The target was a DUF4357 domain-containing protein from Paenibacillaceae.

Target sequence: MLTIKAKLKPAPQSNLTANIFLNDATGVYDSSAGIYERVVLLPGSILAKHDTKGWIYRDLESLVRSEHVEKIGNQYKVLKPIVGSTSGTAAAVLGEGVVPNGFDEWKLATGKSINESGER

Starting minibinder sequence: SDFVKEFLKIFKELESEEKKKYGKVDVSKVAKEAFLKTVEKYGESDDSRDFLIFVFDNEPLNYDELVKLIQ

Predicted structure:
């Protein structure tokens, strides 16, 4: 069975300045980080509904139990920094029913995606 | 798995068609189209979604890189 580690997990606390944006989420993209540490979702970010029992749902439930994320109605709010892959974090923000390429979905302050900017 | 094998087959077909038609290949578009066509046959699961996210995060440049990535 193919085992793919596309996980959301706690990030180290640090002074981070958002450089990417998607809907009501802000993040820090670091092209030099490993695949699963590439995007930090910052506190205050809003993630969409995830009720389907997939890896995002399971990781978000774990993060709620560790008080990194708060479930508010049908959304999640990031309380402490969490980290994941570029597309995994985009999927978390955008919710069920989408399979996003995060390099196209995450936008820089210019409004360009990571791919459009050449920042990859 | 049968899902991954079908995905790779369709990806190669779409890559070839796109290259003939446009002279270049938008790998993200081709990967998404191949994924959707494979889901029509095998259904979507959490594992299938995880697979496509893994492909996007590694963004192979072509079929040969995709095959190496999966091995």
């Amino acid at each position: 069975m193919l085992t793919i580690k596309a996980k959301l997990k706690p990030a180290p606390q640090s002074n981070l300045t958002a450089n990417i944006f998607l809907n009501d989420a802000t993040g820090v993209y670091d092209s030099s980080a490993g695949i699963y540490e590439r995007v930090v979702l910052l506190p205050g970010s809003i993630l969409a509904k995830h009720d389907t029992k997939g890896w995002i749902y399971r990781d978000l439930e774990s993060l709620v139990r560790s008080e990194h994320v708060e479930k508010i109605g049908n959304q999640y709010k990031v309380l402490k920094p969490i980290v994941g892959s570029t597309s995994g974090t985009a999927a978390a923000v955008l919710g069920e029913g989408v399979v996003p390429n995060g390099f196209d979905e995450w936008k820089l302050a210019t409004g360009k995606s990571i791919n459009e900017s050449g920042e990859r | 798995s049968d899902f991954v094998k079908e995905f790779l087959k369709i990806f190669k077909e779409l890559e070839s068609e796109e290259k003939k038609k446009y002279g270049k290949v938008d790998v993200s578009k081709v990967a998404k189209e191949a994924f959707l066509k494979t889901v029509e046959k095998y259904g979507e699961s959490d594992d299938s979604r995880d697979f496509l996210i893994f492909v996007f995060d590694n963004e192979p440049l072509n079929y040969d890189e995709l095959v190496k990535l999966i091995q």

All structures and effects on binding described here were inferred by computation, and none was observed experimentally.

The first mutant, E59Q, was predicted to boost binding. Glu59, in a binder loop, had formed a salt bridge with the target's Arg120. Glutamine, similar in size but neutral, replaced this with a hydrogen bond and also packed against target Phe103, while binder Ile53 gained contact with target Val99. The added packing may have outweighed the lost charge pair. This mutant became the current lead.

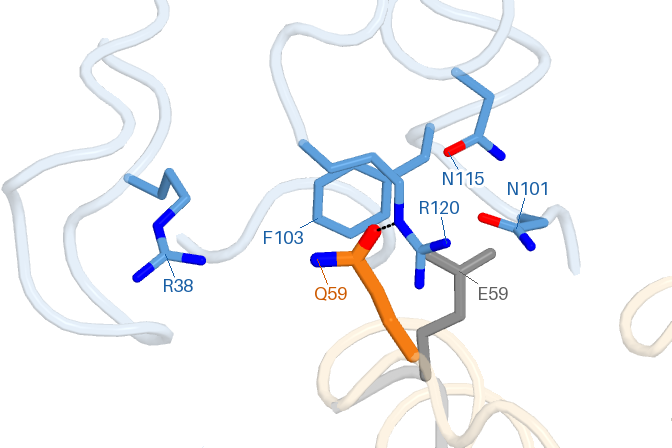
E59Q near target Phe103 and Arg120, with the old side chain in gray, the new one in orange and target residues in blue. The close-ups each come from a single predicted structure, whose polar contacts are dashed; the description keeps to bonds found in a majority of the models.

Shortening that side chain with Q59N left the ranking about the same. Asparagine gave up Phe103, but stayed against Arg120, bonded to it through the backbone and formed a hydrogen bond with target Asn115. One set of contacts apparently substituted for the other, and Gln59 was kept.

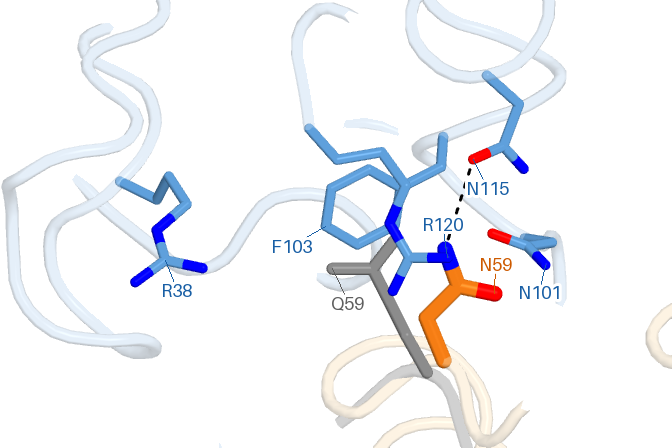
Q59N near target Phe103, Asn115 and Arg120.

With D46V and F56Y introduced together in the binder's third helix, the modelled interface improved. Val46 traded the aspartate's salt bridge to target Arg58 for packing against target Lys53. Tyr56 lay against target Pro100 and Asn101, as phenylalanine had, with no new bond evident for its hydroxyl. The contacts did not reveal which substitution helped, and both passed into the current lead.

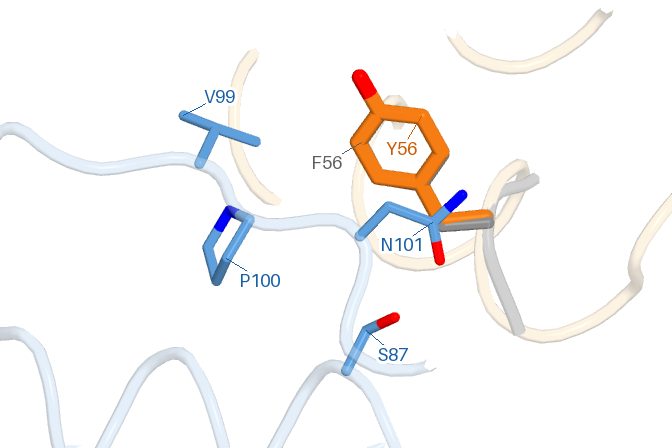
F56Y beside target Pro100 and Asn101.

The double mutant Y56D and L69F ranked far lower. It could not be placed reliably on the target. Aspartate removed the ring that had covered Pro100 and Asn101, while Leu69, in the fourth helix, had made no consistent target contact. Either change could have been responsible, and neither was retained.

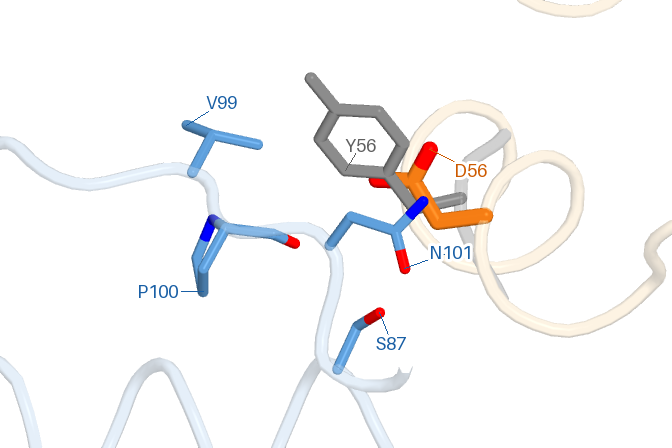
Y56D near target Pro100 and Asn101.

L69F alone was also far inferior by the score. Again no dependable binding arrangement emerged, so the preceding loss could not be assigned to Y56D. Lost contacts at position 69 offered no explanation, although the bulkier ring might have disturbed the binder's own helix packing. Leucine stayed.

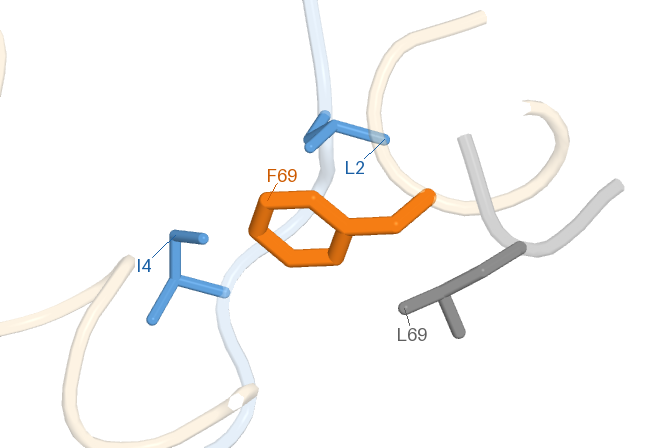
L69F, laid onto the earlier design's pose, with target Leu2 and Ile4.

The reversion Q59E was predicted to leave binding essentially unchanged. Glutamate recovered the Arg120 salt bridge and this time touched Phe103 too. Elsewhere, binder Val46 gained contact with target Gly54, and binder Ser28 lost its hydrogen bond to target Asp104. Glutamine was retained, but its earlier advantage seemed to depend on the surrounding sequence.

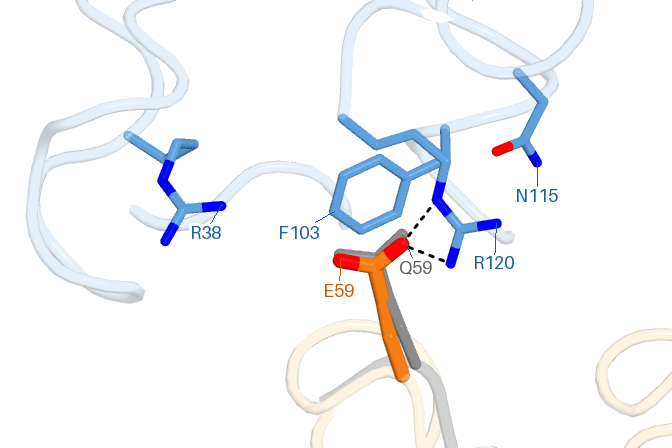
Q59E beside target Phe103 and Arg120.

The modelled interface deteriorated sharply with N58Q. Asn58, in the third helix, had only grazed target Ile35. The longer glutamine reached a hydrogen bond with target Tyr36, but the bond from binder Ser28 to Asp104 disappeared. That exchange hardly explained so large a loss, though it showed that a new bond need not bring a net gain. The mutant was discarded.

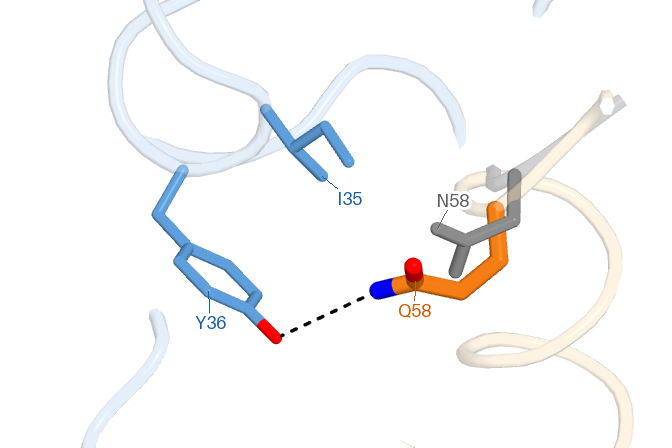
N58Q beside target Ile35 and Tyr36.

D57L, one position earlier in the helix, was predicted to diminish binding greatly. Asp57 had hydrogen-bonded to target Ser85 and Ser87, including the backbone of Ser87, where a target loop runs into a helix. A small carboxylate suits such a cluster of hydroxyl and backbone donors. Leucine, of similar shape, could accept none of these bonds, and its placement on the target was uncertain. It was not adopted.

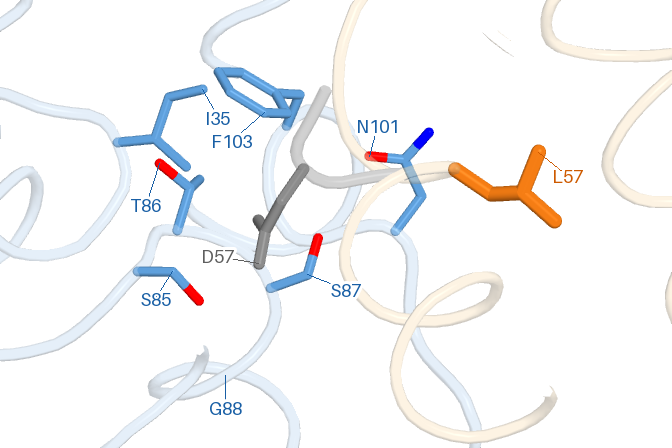
D57L, laid onto the earlier design's pose, near target Ser85, Thr86 and Ser87.

The conservative substitution D57E likewise ranked far lower. Glutamate bonded to target Thr86 and Ser87, formed a salt bridge with target Arg38 and packed against Ile35, Ser85 and Phe103. However, the binder shifted: its Val46, Arg49 and Ile53 came against target Trp55, while its Asp50 lost a hydrogen bond to that residue. The site therefore seemed to require aspartate's short reach as well as its polarity, and Asp57 remained.

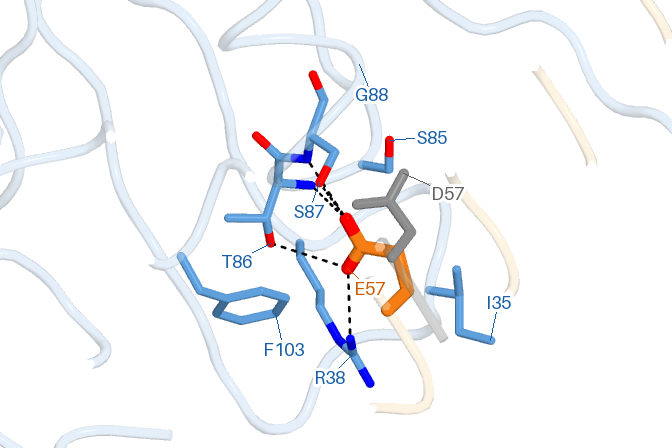
D57E among target Arg38, Ser85, Thr86 and Ser87.

The I70Y mutant, altered in the fourth helix, was markedly inferior by the score. Ile70 had no persistent target contact, and tyrosine merely brushed target Met1, while binder Phe51 lost its packing against target Leu2. The larger ring may have unsettled this hydrophobic edge of the interface. Isoleucine was kept.

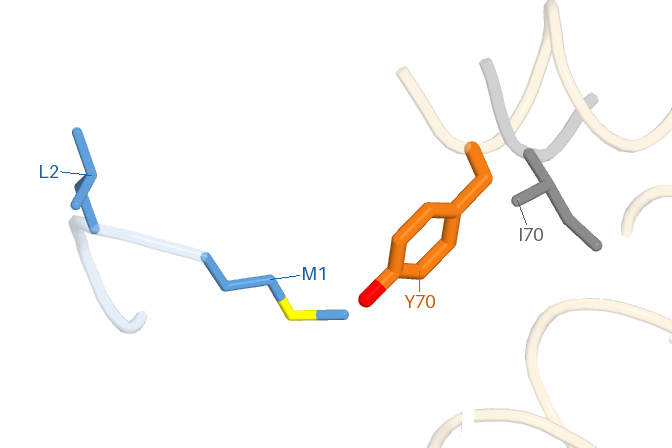
I70Y near target Met1 and Leu2.

A charge reversal in the third helix, D50K, ranked higher. Asp50 had hydrogen-bonded to target Trp55. Lysine instead packed against Trp55, Ile4 and Ala6, and formed hydrogen bonds with the target backbone at Ile4 and Ala6. Its long aliphatic stem probably suited these nonpolar side chains, while its amino group could donate to backbone carbonyls as a carboxylate could not. Lys50 joined the current lead.

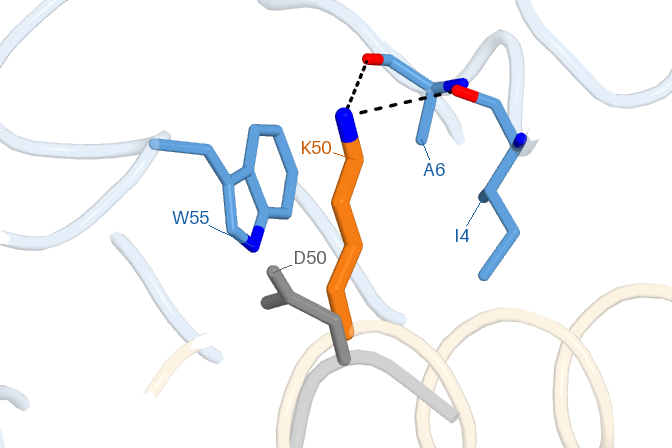
D50K beside target Ile4, Ala6 and Trp55.

One helical turn further along, F54I was predicted to diminish binding severely. Phe54 had covered target Leu2 and Ile4, whereas the smaller, branched isoleucine reached only Leu2. The binder moved, its Ser28 losing hydrogen bonds to Asn101 and Asp104 and its Arg49 leaving Val99 for Trp55. New contacts from binder Phe35 to target Val99 and from binder Glu44 to the backbone of target Gly97 did not compensate. Hydrophobicity alone appeared insufficient, and Phe54 stayed.

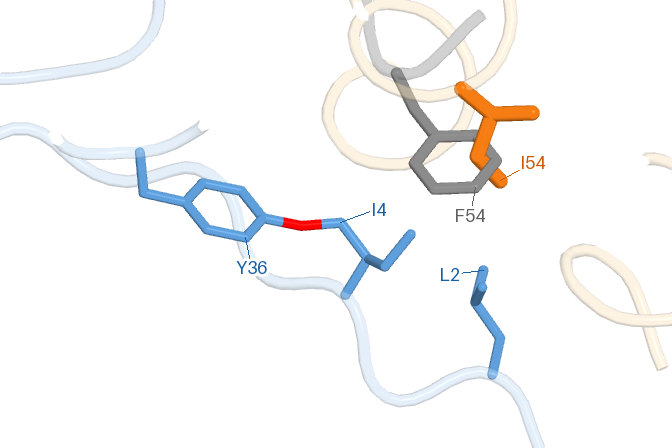
F54I near target Leu2 and Ile4.

When V46D restored the starting residue, the modelled interface improved. Valine had rested against target Lys53 and Gly54. Aspartate packed against Gly54 and Trp55, bonded to the Trp55 backbone and regained the salt bridge with target Arg58, a plausible source of the gain. This suggested that F56Y had driven the earlier paired improvement, although the arrival of Lys50 could have changed the preference at position 46. Asp46 was carried forward.

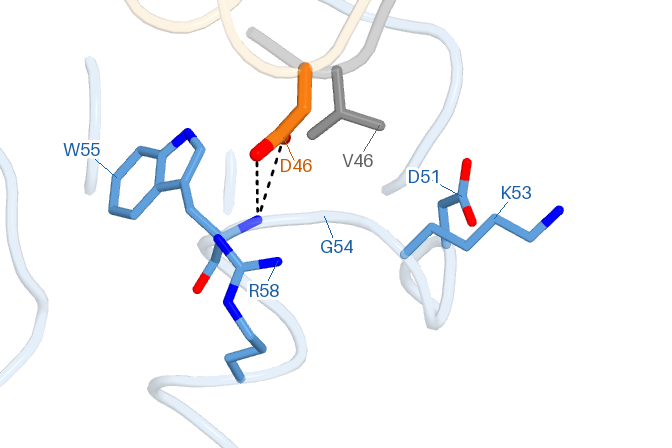
V46D among target Gly54, Trp55 and Arg58.

F54Y was comparable to the current lead by the score. Tyrosine preserved the packing against Leu2 and Ile4, and its hydroxyl added no evident bond. Taken with the isoleucine mutant, this pointed to a need for a broad aromatic ring at this patch. Phenylalanine was retained.

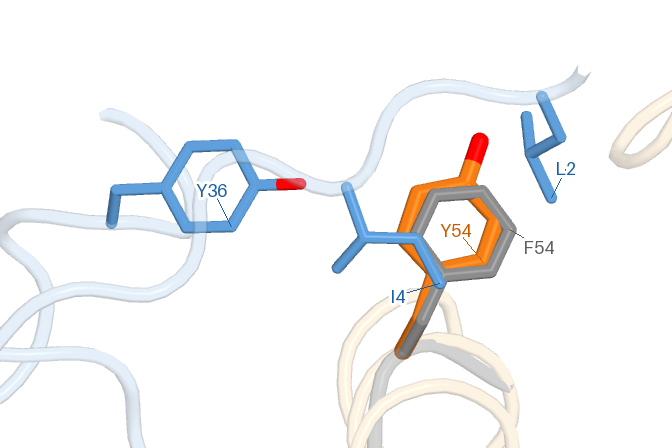
F54Y beside target Leu2 and Ile4.

Q59R produced no appreciable change in predicted binding. Arginine kept the Phe103 contact and hydrogen-bonded to Asn115 and the backbone of Arg120, perhaps offsetting the repulsion from Arg120's nearby positive charge. This loop position had thus tolerated neutral, acidic and basic side chains. Gln59 remained.

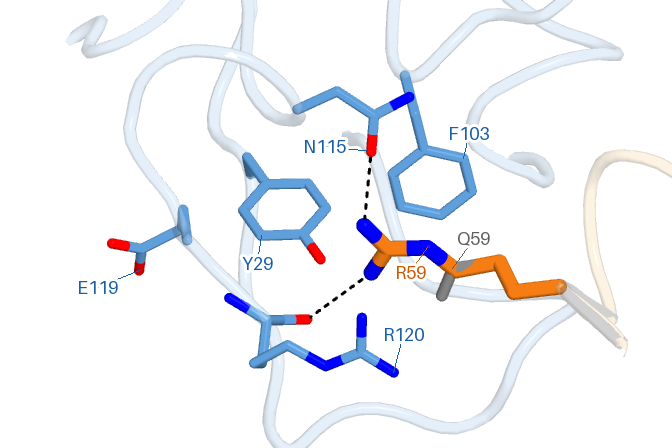
Q59R near target Phe103, Asn115 and Arg120.

At the binder's C-terminus, Q71M ranked level with the current lead. Neither glutamine nor methionine engaged the target consistently, so the added hydrophobicity presumably had nothing to act on. The substitution was not taken up.

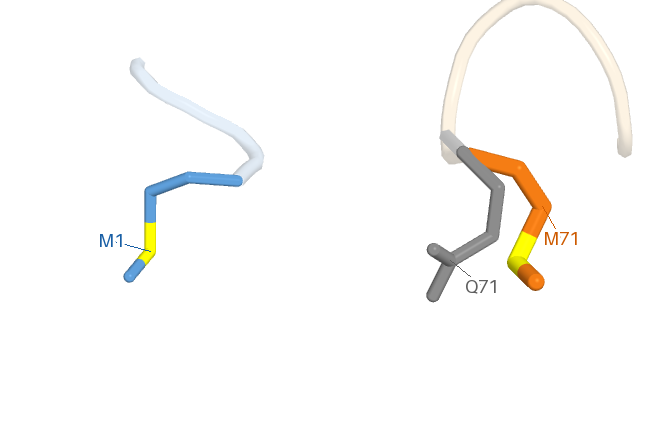
Q71M with target Met1.

The best design overall carried D50K, F56Y and E59Q, with Asp46 restored. It ranked far higher than the starting design, and its interface was predicted with confidence.

Final sequence: SDFVKEFLKIFKELESEEKKKYGKVDVSKVAKEAFLKTVEKYGESDDSRKFLIFVYDNQPLNYDELVKLIQ

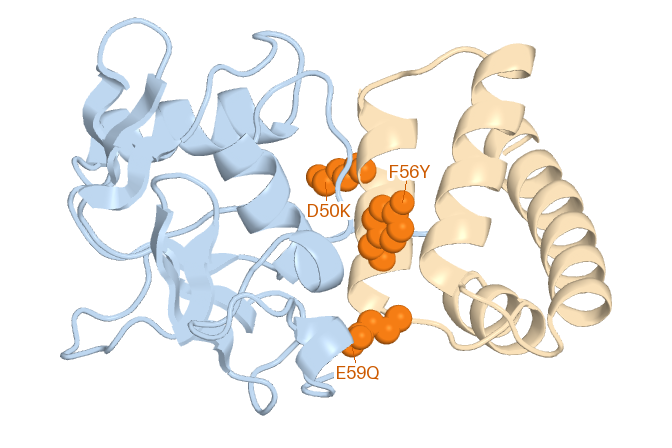
The final complex, with the target in pale blue, the binder in pale orange and side chains that differ from the start as orange spheres.

The predictions favored an interface carried mainly by the binder's third helix. Its polar anchors were aspartate at 57, fitted to target Ser85 and Ser87, and aspartate at 46, paired with target Arg58. Position 50 was best served by lysine lying along target Ile4, Ala6 and Trp55; its packing persisted in the final model, though its backbone bonds did not. Position 54 called for an aromatic ring over target Leu2 and Ile4, alongside binder Phe51, and tyrosine at 56 appeared to suit target Pro100 and Asn101. Binder Arg49, Leu52 and Ile53 covered target Val99, and binder Ser28 bonded to target Asn101 and Asp104, although these positions were never varied. Position 59 accepted several polar side chains near target Arg120.

The predictions disfavored a longer or nonpolar residue at 57, a smaller branched one at 54, and lengthening Asn58 to glutamine. They also argued against aromatic replacements for binder Leu69 and Ile70, where side chains with no regular target contact still mattered greatly.